User: The target is the ligand-binding domain-containing AsnC/Lrp transcription regulator from the Terrabacteria group: MVQAYVFIQAAMGKPSAVAEALRKLPEVRSAVVVTGPYDVIALVEADDLQVLGRVITEKIQTIEGVERTLTSLVTGI
The starting design is a 72-residue minibinder: SPGFTFLVEIEVKNPDGFLALIRVIEMILDNPGITQEEVIAEADRLIEGLSDEDKEEVYRQARKIYRQIRAQ

Structure prediction before any mutation:
Amino acid sequence: MVQAYVFIQAAMGKPSAVAEALRKLPEVRSAVVVTGPYDVIALVEADDLQVLGRVITEKIQTIEGVERTLTSLVTGI
Amino acid sequence: SPGFTFLVEIEVKNPDGFLALIRVIEMILDNPGITQEEVIAEADRLIEGLSDEDKEEVYRQARKIYRQIRAQ
């Protein structure tokens, strides 16, 4: 079980739609629109790093309006 | 969140580059004796088809990841 926070820069006018799309994904535990240099923060959970990588590249980065992502792996330390 | 620590950050748009960095993280965590050169060589094989600019960004992030994990 691995977790990551995915920080998302969205196209103008898209942050709410991106957050809603993220919340529909079973691997996304939460997604919120935020202020600051990023527009949306998602908490993503997967069985392992390979599954996590595929979720991010295939399901998250492909959402309409997602322009850039920064992925931070969560450690238990 | 107790001990919330970002061990590794990945900021690569190209899917093959992203997945190569995931593989880099796995290799370092699973192999305590692996060298930075070995990690970069594996990343290089995985991103052979990318542009030179995209490759350089992957190498830069892979080296940063290696240093961050080894500093733990």
How does it sit on the target?

Reply: All structures and binding outcomes here are computed predictions, not assay results. The binder's strand pairs with a target strand, with backbone hydrogen bonds from Thr5, Val8 and Ile10 to target Thr75, Leu73 and Thr71. In the following loop, Glu11 forms a salt bridge with target Arg68. The binder's first helix lays Pro15, Phe18, Leu19, Ile22 and Ile25 along a target helix, while Glu26 hydrogen-bonds to target Gln50.

User: After p.Phe18Asn, does the binder bind more or less avidly?

Reply: Far less avidly, the predictions suggest. Phe18 rests against target Gly53, Ile56, Thr57 and Thr71, whereas the mutant has no reliable placement. A small polar amide probably cannot replace the ring's packing.

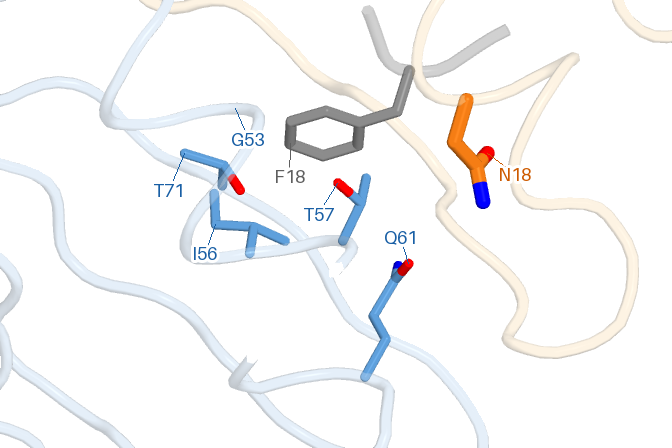
Binder p.Phe18Asn, with the old side chain gray, the new one orange, and target Gly53, Ile56, Thr57 and Thr71 blue. Throughout, dashed lines are the polar contacts of just the one model drawn; the text counts only contacts that most of the models share.

User: Do p.Leu7Asn, p.Val8Tyr, p.Ile10Lys and p.Ile25Arg together cost us anything?

Reply: Yes, much predicted binding is lost. Val8 and Ile10 pair with the target strand, Leu7 grazes target Leu73, and Ile25 meets target Leu49 and Leu73. The mutant docks unconvincingly, perhaps because charges enter a nonpolar region, though no single change can be blamed.

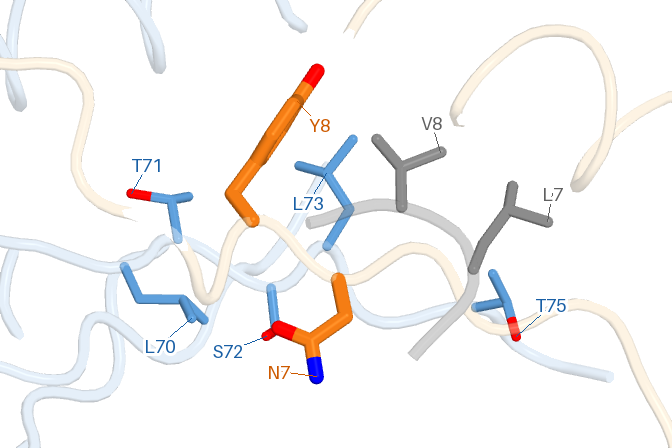
Changes p.Val8Tyr and p.Leu7Asn, overlaid on the earlier pose beside target Leu70 to Leu73.

User: What does p.Glu11His do to binding?

Reply: It weakens predicted binding. Histidine leans on target Leu70 instead of forming the salt bridge to target Arg68, apparently a poor trade in this design.

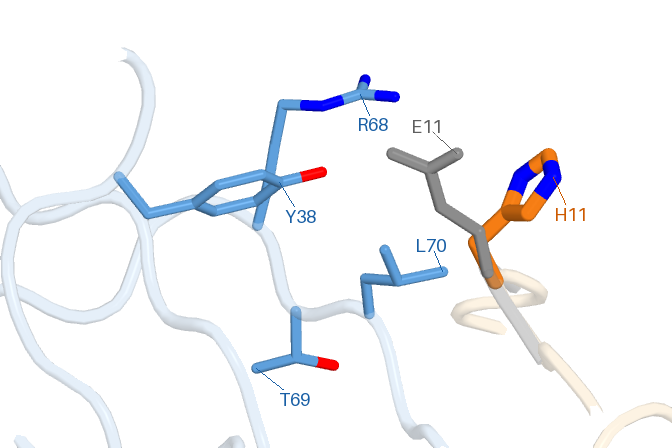
Change p.Glu11His near target Arg68 and Leu70.

User: Is the mutant with p.Phe4Asn, p.Pro15Ile, p.Phe18Ile and p.Ile25Val stronger or weaker?

Reply: Much weaker, as modelled, so the start remains the working design. Phe4 has no lasting contact, but the other three original residues all touch the target helix. No dependable pose emerges; losing the Phe18 ring is a plausible but unisolated cause.

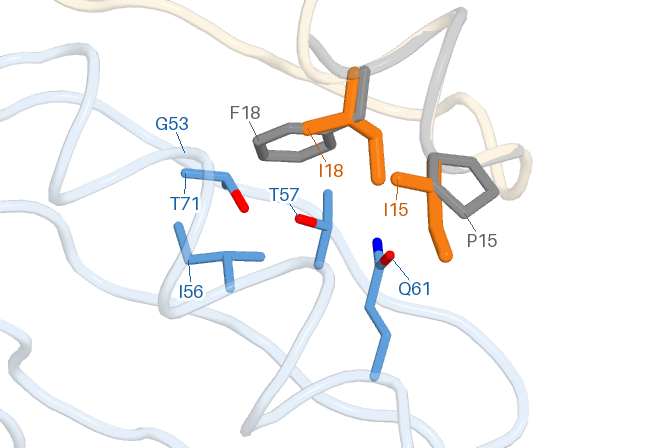
Changes p.Phe18Ile and p.Pro15Ile, overlaid on the earlier pose near target Ile56 and Thr57.

User: Characterise the outcome of p.Lys13Phe.

Reply: Improved predicted binding, making this the working design. Lys13 only brushes target Gln61 and Glu67, while phenylalanine lies against target Gln61, Val66, Glu67, Arg68 and Thr69. A broad, rigid ring probably covers this patch better than a flexible charged chain.

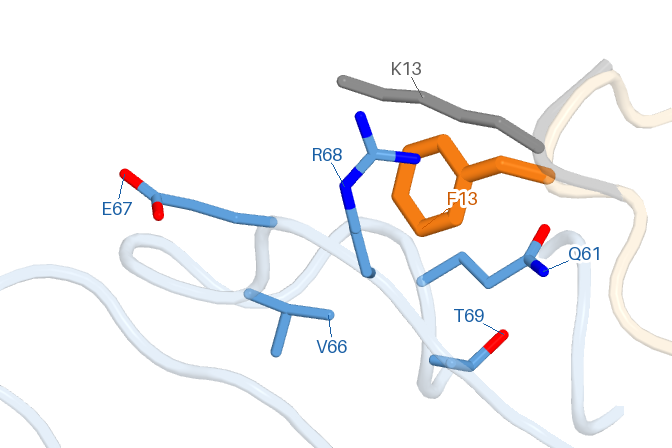
Change p.Lys13Phe beside target Gln61 and Val66 to Thr69.

User: Does the mutant with p.Leu7Ile, p.Glu11Asn, p.Ile25Val and p.Lys64Ala retain less affinity?

Reply: No, it is predicted to hold more, and all four changes carry forward. Val25 touches target Leu49 and Leu73, where Ile25 by now reaches only Leu73. Asn11 keeps the contact with target Leu70 that Glu11, already without its salt bridge, makes. Position 7 loses a backbone bond to target Leu73 and contact with Thr75, binder Glu9 leaves target Ser72, and position 64 stays uninvolved. These contacts do not clearly explain the gain.

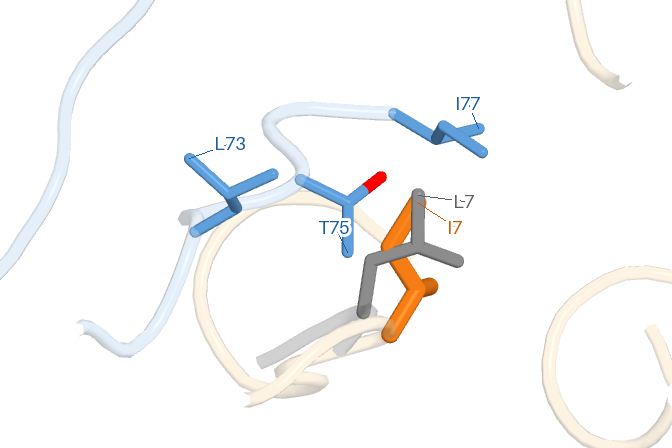
Change p.Leu7Ile near target Leu73, Thr75 and Ile77.

User: After p.Glu48Pro, is binding more or less avid?

Reply: Far less avid, by prediction. Glu48 lies in a binder loop with no stable target contact, yet the mutant lacks a trustworthy pose. Proline's constrained backbone may disturb the binder's fold.

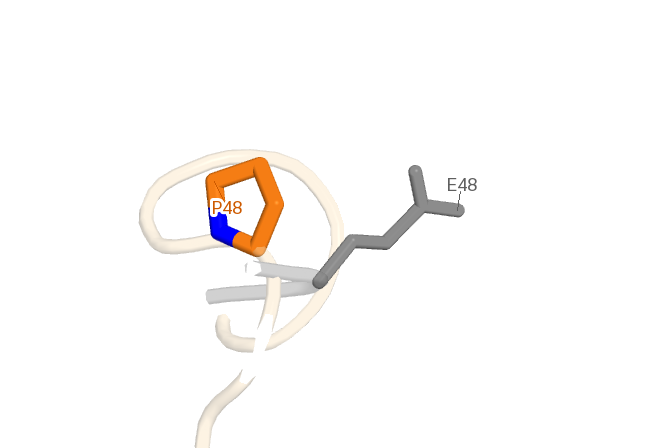
Change p.Glu48Pro, overlaid on the earlier pose.

User: Does p.Phe13Lys cost us anything?

Reply: Yes, predicted binding drops. Restoring lysine shrinks the ring's broad contact to a light touch on target Gln61 and Glu67, which supports the packing explanation.

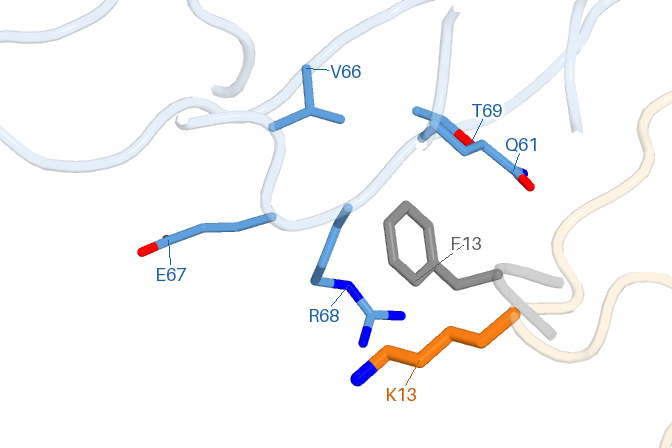
Change p.Phe13Lys beside target Gln61 and Val66 to Thr69.

User: What do p.Pro2Tyr, p.Thr5Tyr, p.Phe6Ala and p.Ile22Leu do together?

Reply: They weaken modelled binding. Tyr5 gains contact with target Val74 and Ala6 a backbone bond to target Leu73, but position 2 loses its faint touch on target Ile77. Position 22 leaves target Leu49 and Gly53 for Leu73. Poorer helix packing may contribute, though the effects cannot be separated.

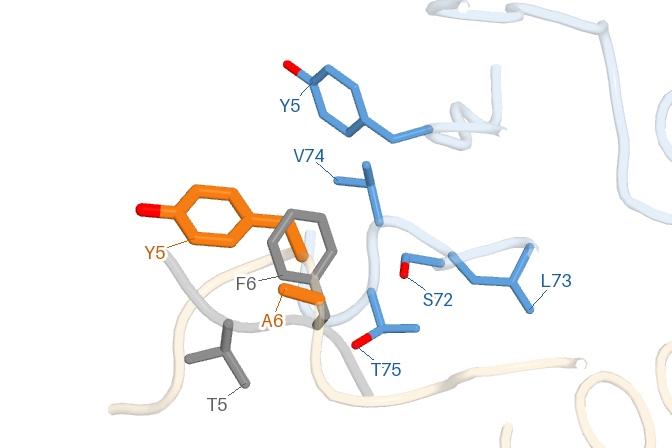
Changes p.Phe6Ala and p.Thr5Tyr near target Ser72 to Thr75.

User: Is the p.Phe13Leu mutant stronger or weaker than the working design?

Reply: Weaker, as computed. Of the ring's target partners, leucine keeps only Gln61, and new contacts at binder Thr5, Ile10 and Ile22 do not compensate. Being nonpolar seems insufficient here without the ring's breadth.

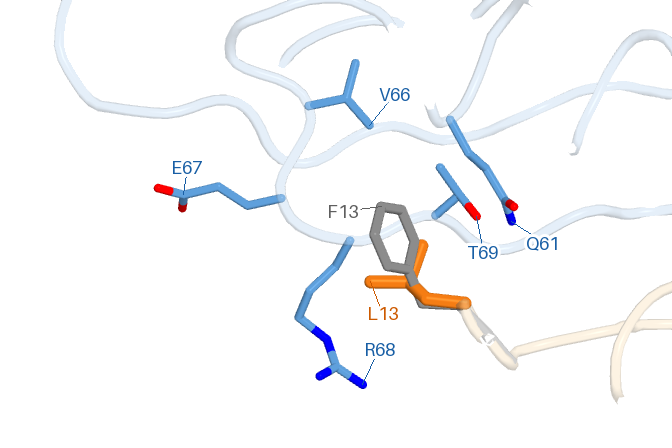
Change p.Phe13Leu beside target Gln61 and Val66 to Thr69.

User: Characterise the outcome of p.Phe4Lys.

Reply: Improved binding is predicted, and the change joins the working design. Phe4 has no settled contact, whereas Lys4 forms a backbone hydrogen bond with target Ile77; binder Ile10 also gains contact with target Leu73. Since the bond uses the backbone, lysine may help by letting the strand pairing extend.

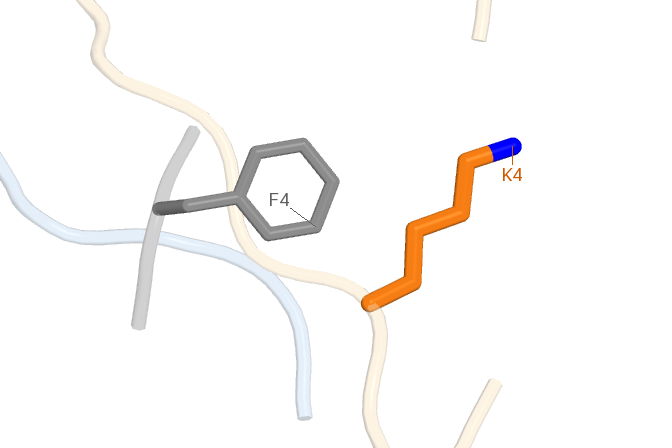
Change p.Phe4Lys, with the old binder overlaid on the new pose.

User: Does the mutant with p.Asn11Trp, p.Pro15Asn, p.Ile22Tyr and p.Leu29Lys retain less affinity?

Reply: Yes, far less is expected. The original residues touch target Leu70, Thr57, the Leu49/Gly53/Leu73 patch and Thr75, respectively. The mutant finds no credible placement. Crowding by Tyr22 or lost nonpolar packing could each contribute.

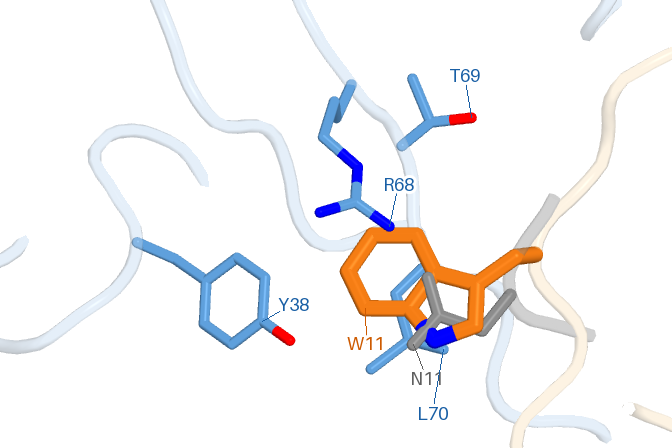
Change p.Asn11Trp near target Tyr38, Arg68 and Leu70.

User: After p.Glu9Thr, does it bind more or less avidly?

Reply: Less avidly, going by the prediction. On the strand, Glu9 skims target Leu70, Thr71 and Ser72. Threonine settles against that leucine, while binder Phe6 loses target Gly76. The contacts offer no clear explanation.

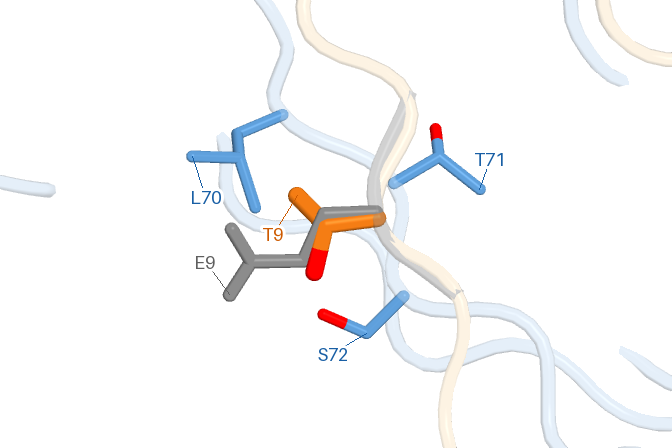
Change p.Glu9Thr beside target Leu70, Thr71 and Ser72.

User: Does p.Phe6Tyr cost us anything?

Reply: Yes, computed binding falls. Tyrosine keeps the contacts with target Thr75 and adds a hydrogen bond there, but loses target Gly76, while binder Ile7 loses target Ser72. Accommodating the hydroxyl may shift the strand.

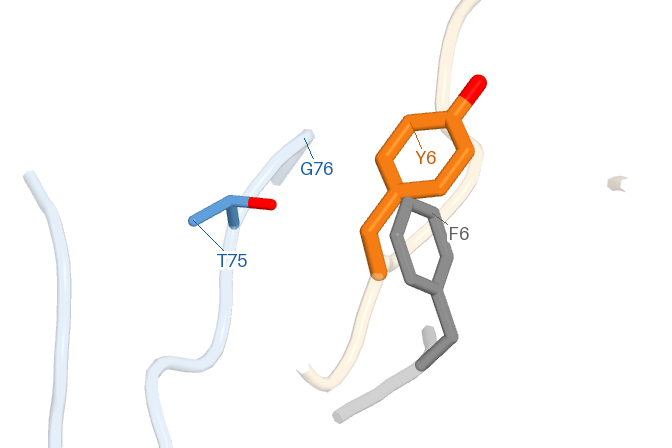
Change p.Phe6Tyr beside target Thr75 and Gly76.

User: What does p.Leu29Ile do to binding?

Reply: It weakens predicted binding. Both residues touch target Thr75, so the contacts do not say why. Branching next to the backbone may suit the binder's helix less well.

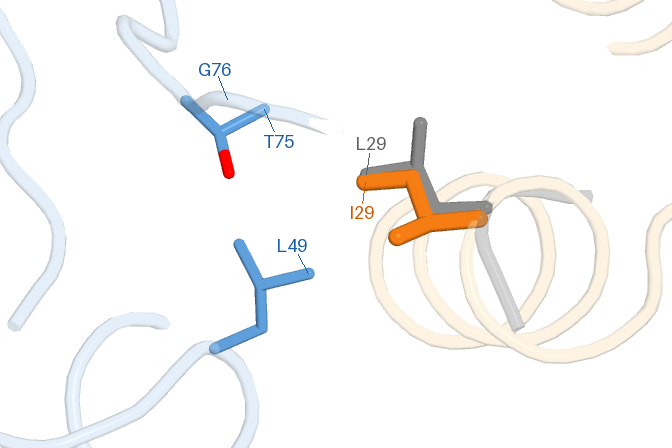
Change p.Leu29Ile near target Leu49, Thr75 and Gly76.

User: On the current working design, is the p.Glu48Pro mutant stronger or weaker?

Reply: Much weaker again, as modelled. Glu48 still makes no lasting target contact, and proline again leaves the docking uncertain, consistent with an indirect effect on the fold.

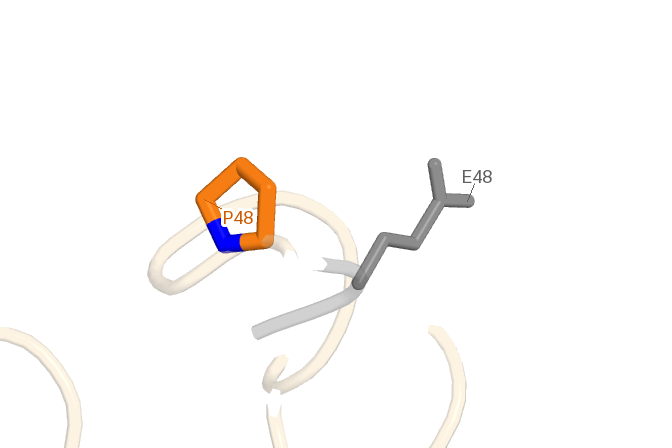
Change p.Glu48Pro, overlaid on the earlier pose.

User: Characterise the outcome of p.Ile10Ser.

Reply: Greatly impaired predicted binding. Ile10 pairs with target Thr71 and touches Leu73, whereas serine hydrogen-bonds to target Thr69. Binder Phe6 and Val8 lose their backbone bonds, and Lys4 now pairs with target Thr75. The strand appears to slip by two residues, perhaps for want of a nonpolar anchor.

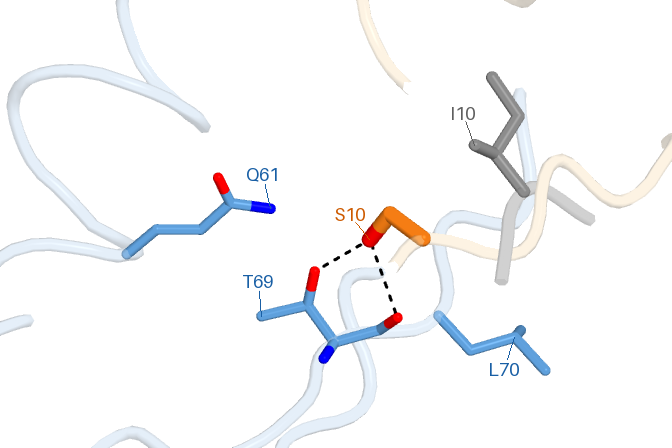
Change p.Ile10Ser, with the old binder overlaid on the new pose near target Gln61, Thr69 and Leu70.

User: Which design is best overall?

Reply: The one carrying p.Phe4Lys, p.Leu7Ile, p.Glu11Asn, p.Lys13Phe, p.Ile25Val and p.Lys64Ala, predicted to bind far better than the start: SPGKTFIVEINVFNPDGFLALIRVVEMILDNPGITQEEVIAEADRLIEGLSDEDKEEVYRQARAIYRQIRAQ

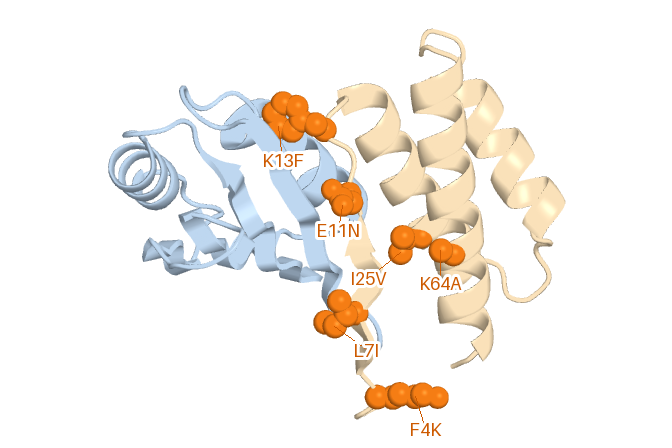
The final complex, with the target pale blue, the binder pale orange and side chains differing from the start as orange spheres.

User: What does this target want from a binder?

Reply: The predictions favor backbone pairing from binder positions 4, 6, 8 and 10 to target Ile77, Thr75, Leu73 and Thr71. Along that stretch of the binder, they prefer lysine to phenylalanine at 4, phenylalanine to tyrosine at 6, glutamate to threonine at 9, and nonpolar isoleucine at 10. They favor aromatic rings at 13, covering target Gln61 and Val66 to Thr69, and at 18, against target Ile56, Thr57 and Thr71. Nonpolar Ile22, Val25 and Leu29 continue the binder's helical face, though only Leu29 is tested alone.

They disfavor small polar residues at binder positions 10 and 18, lysine or leucine at 13, isoleucine at 29, and proline at 48, even though that loop makes no steady contact with the target.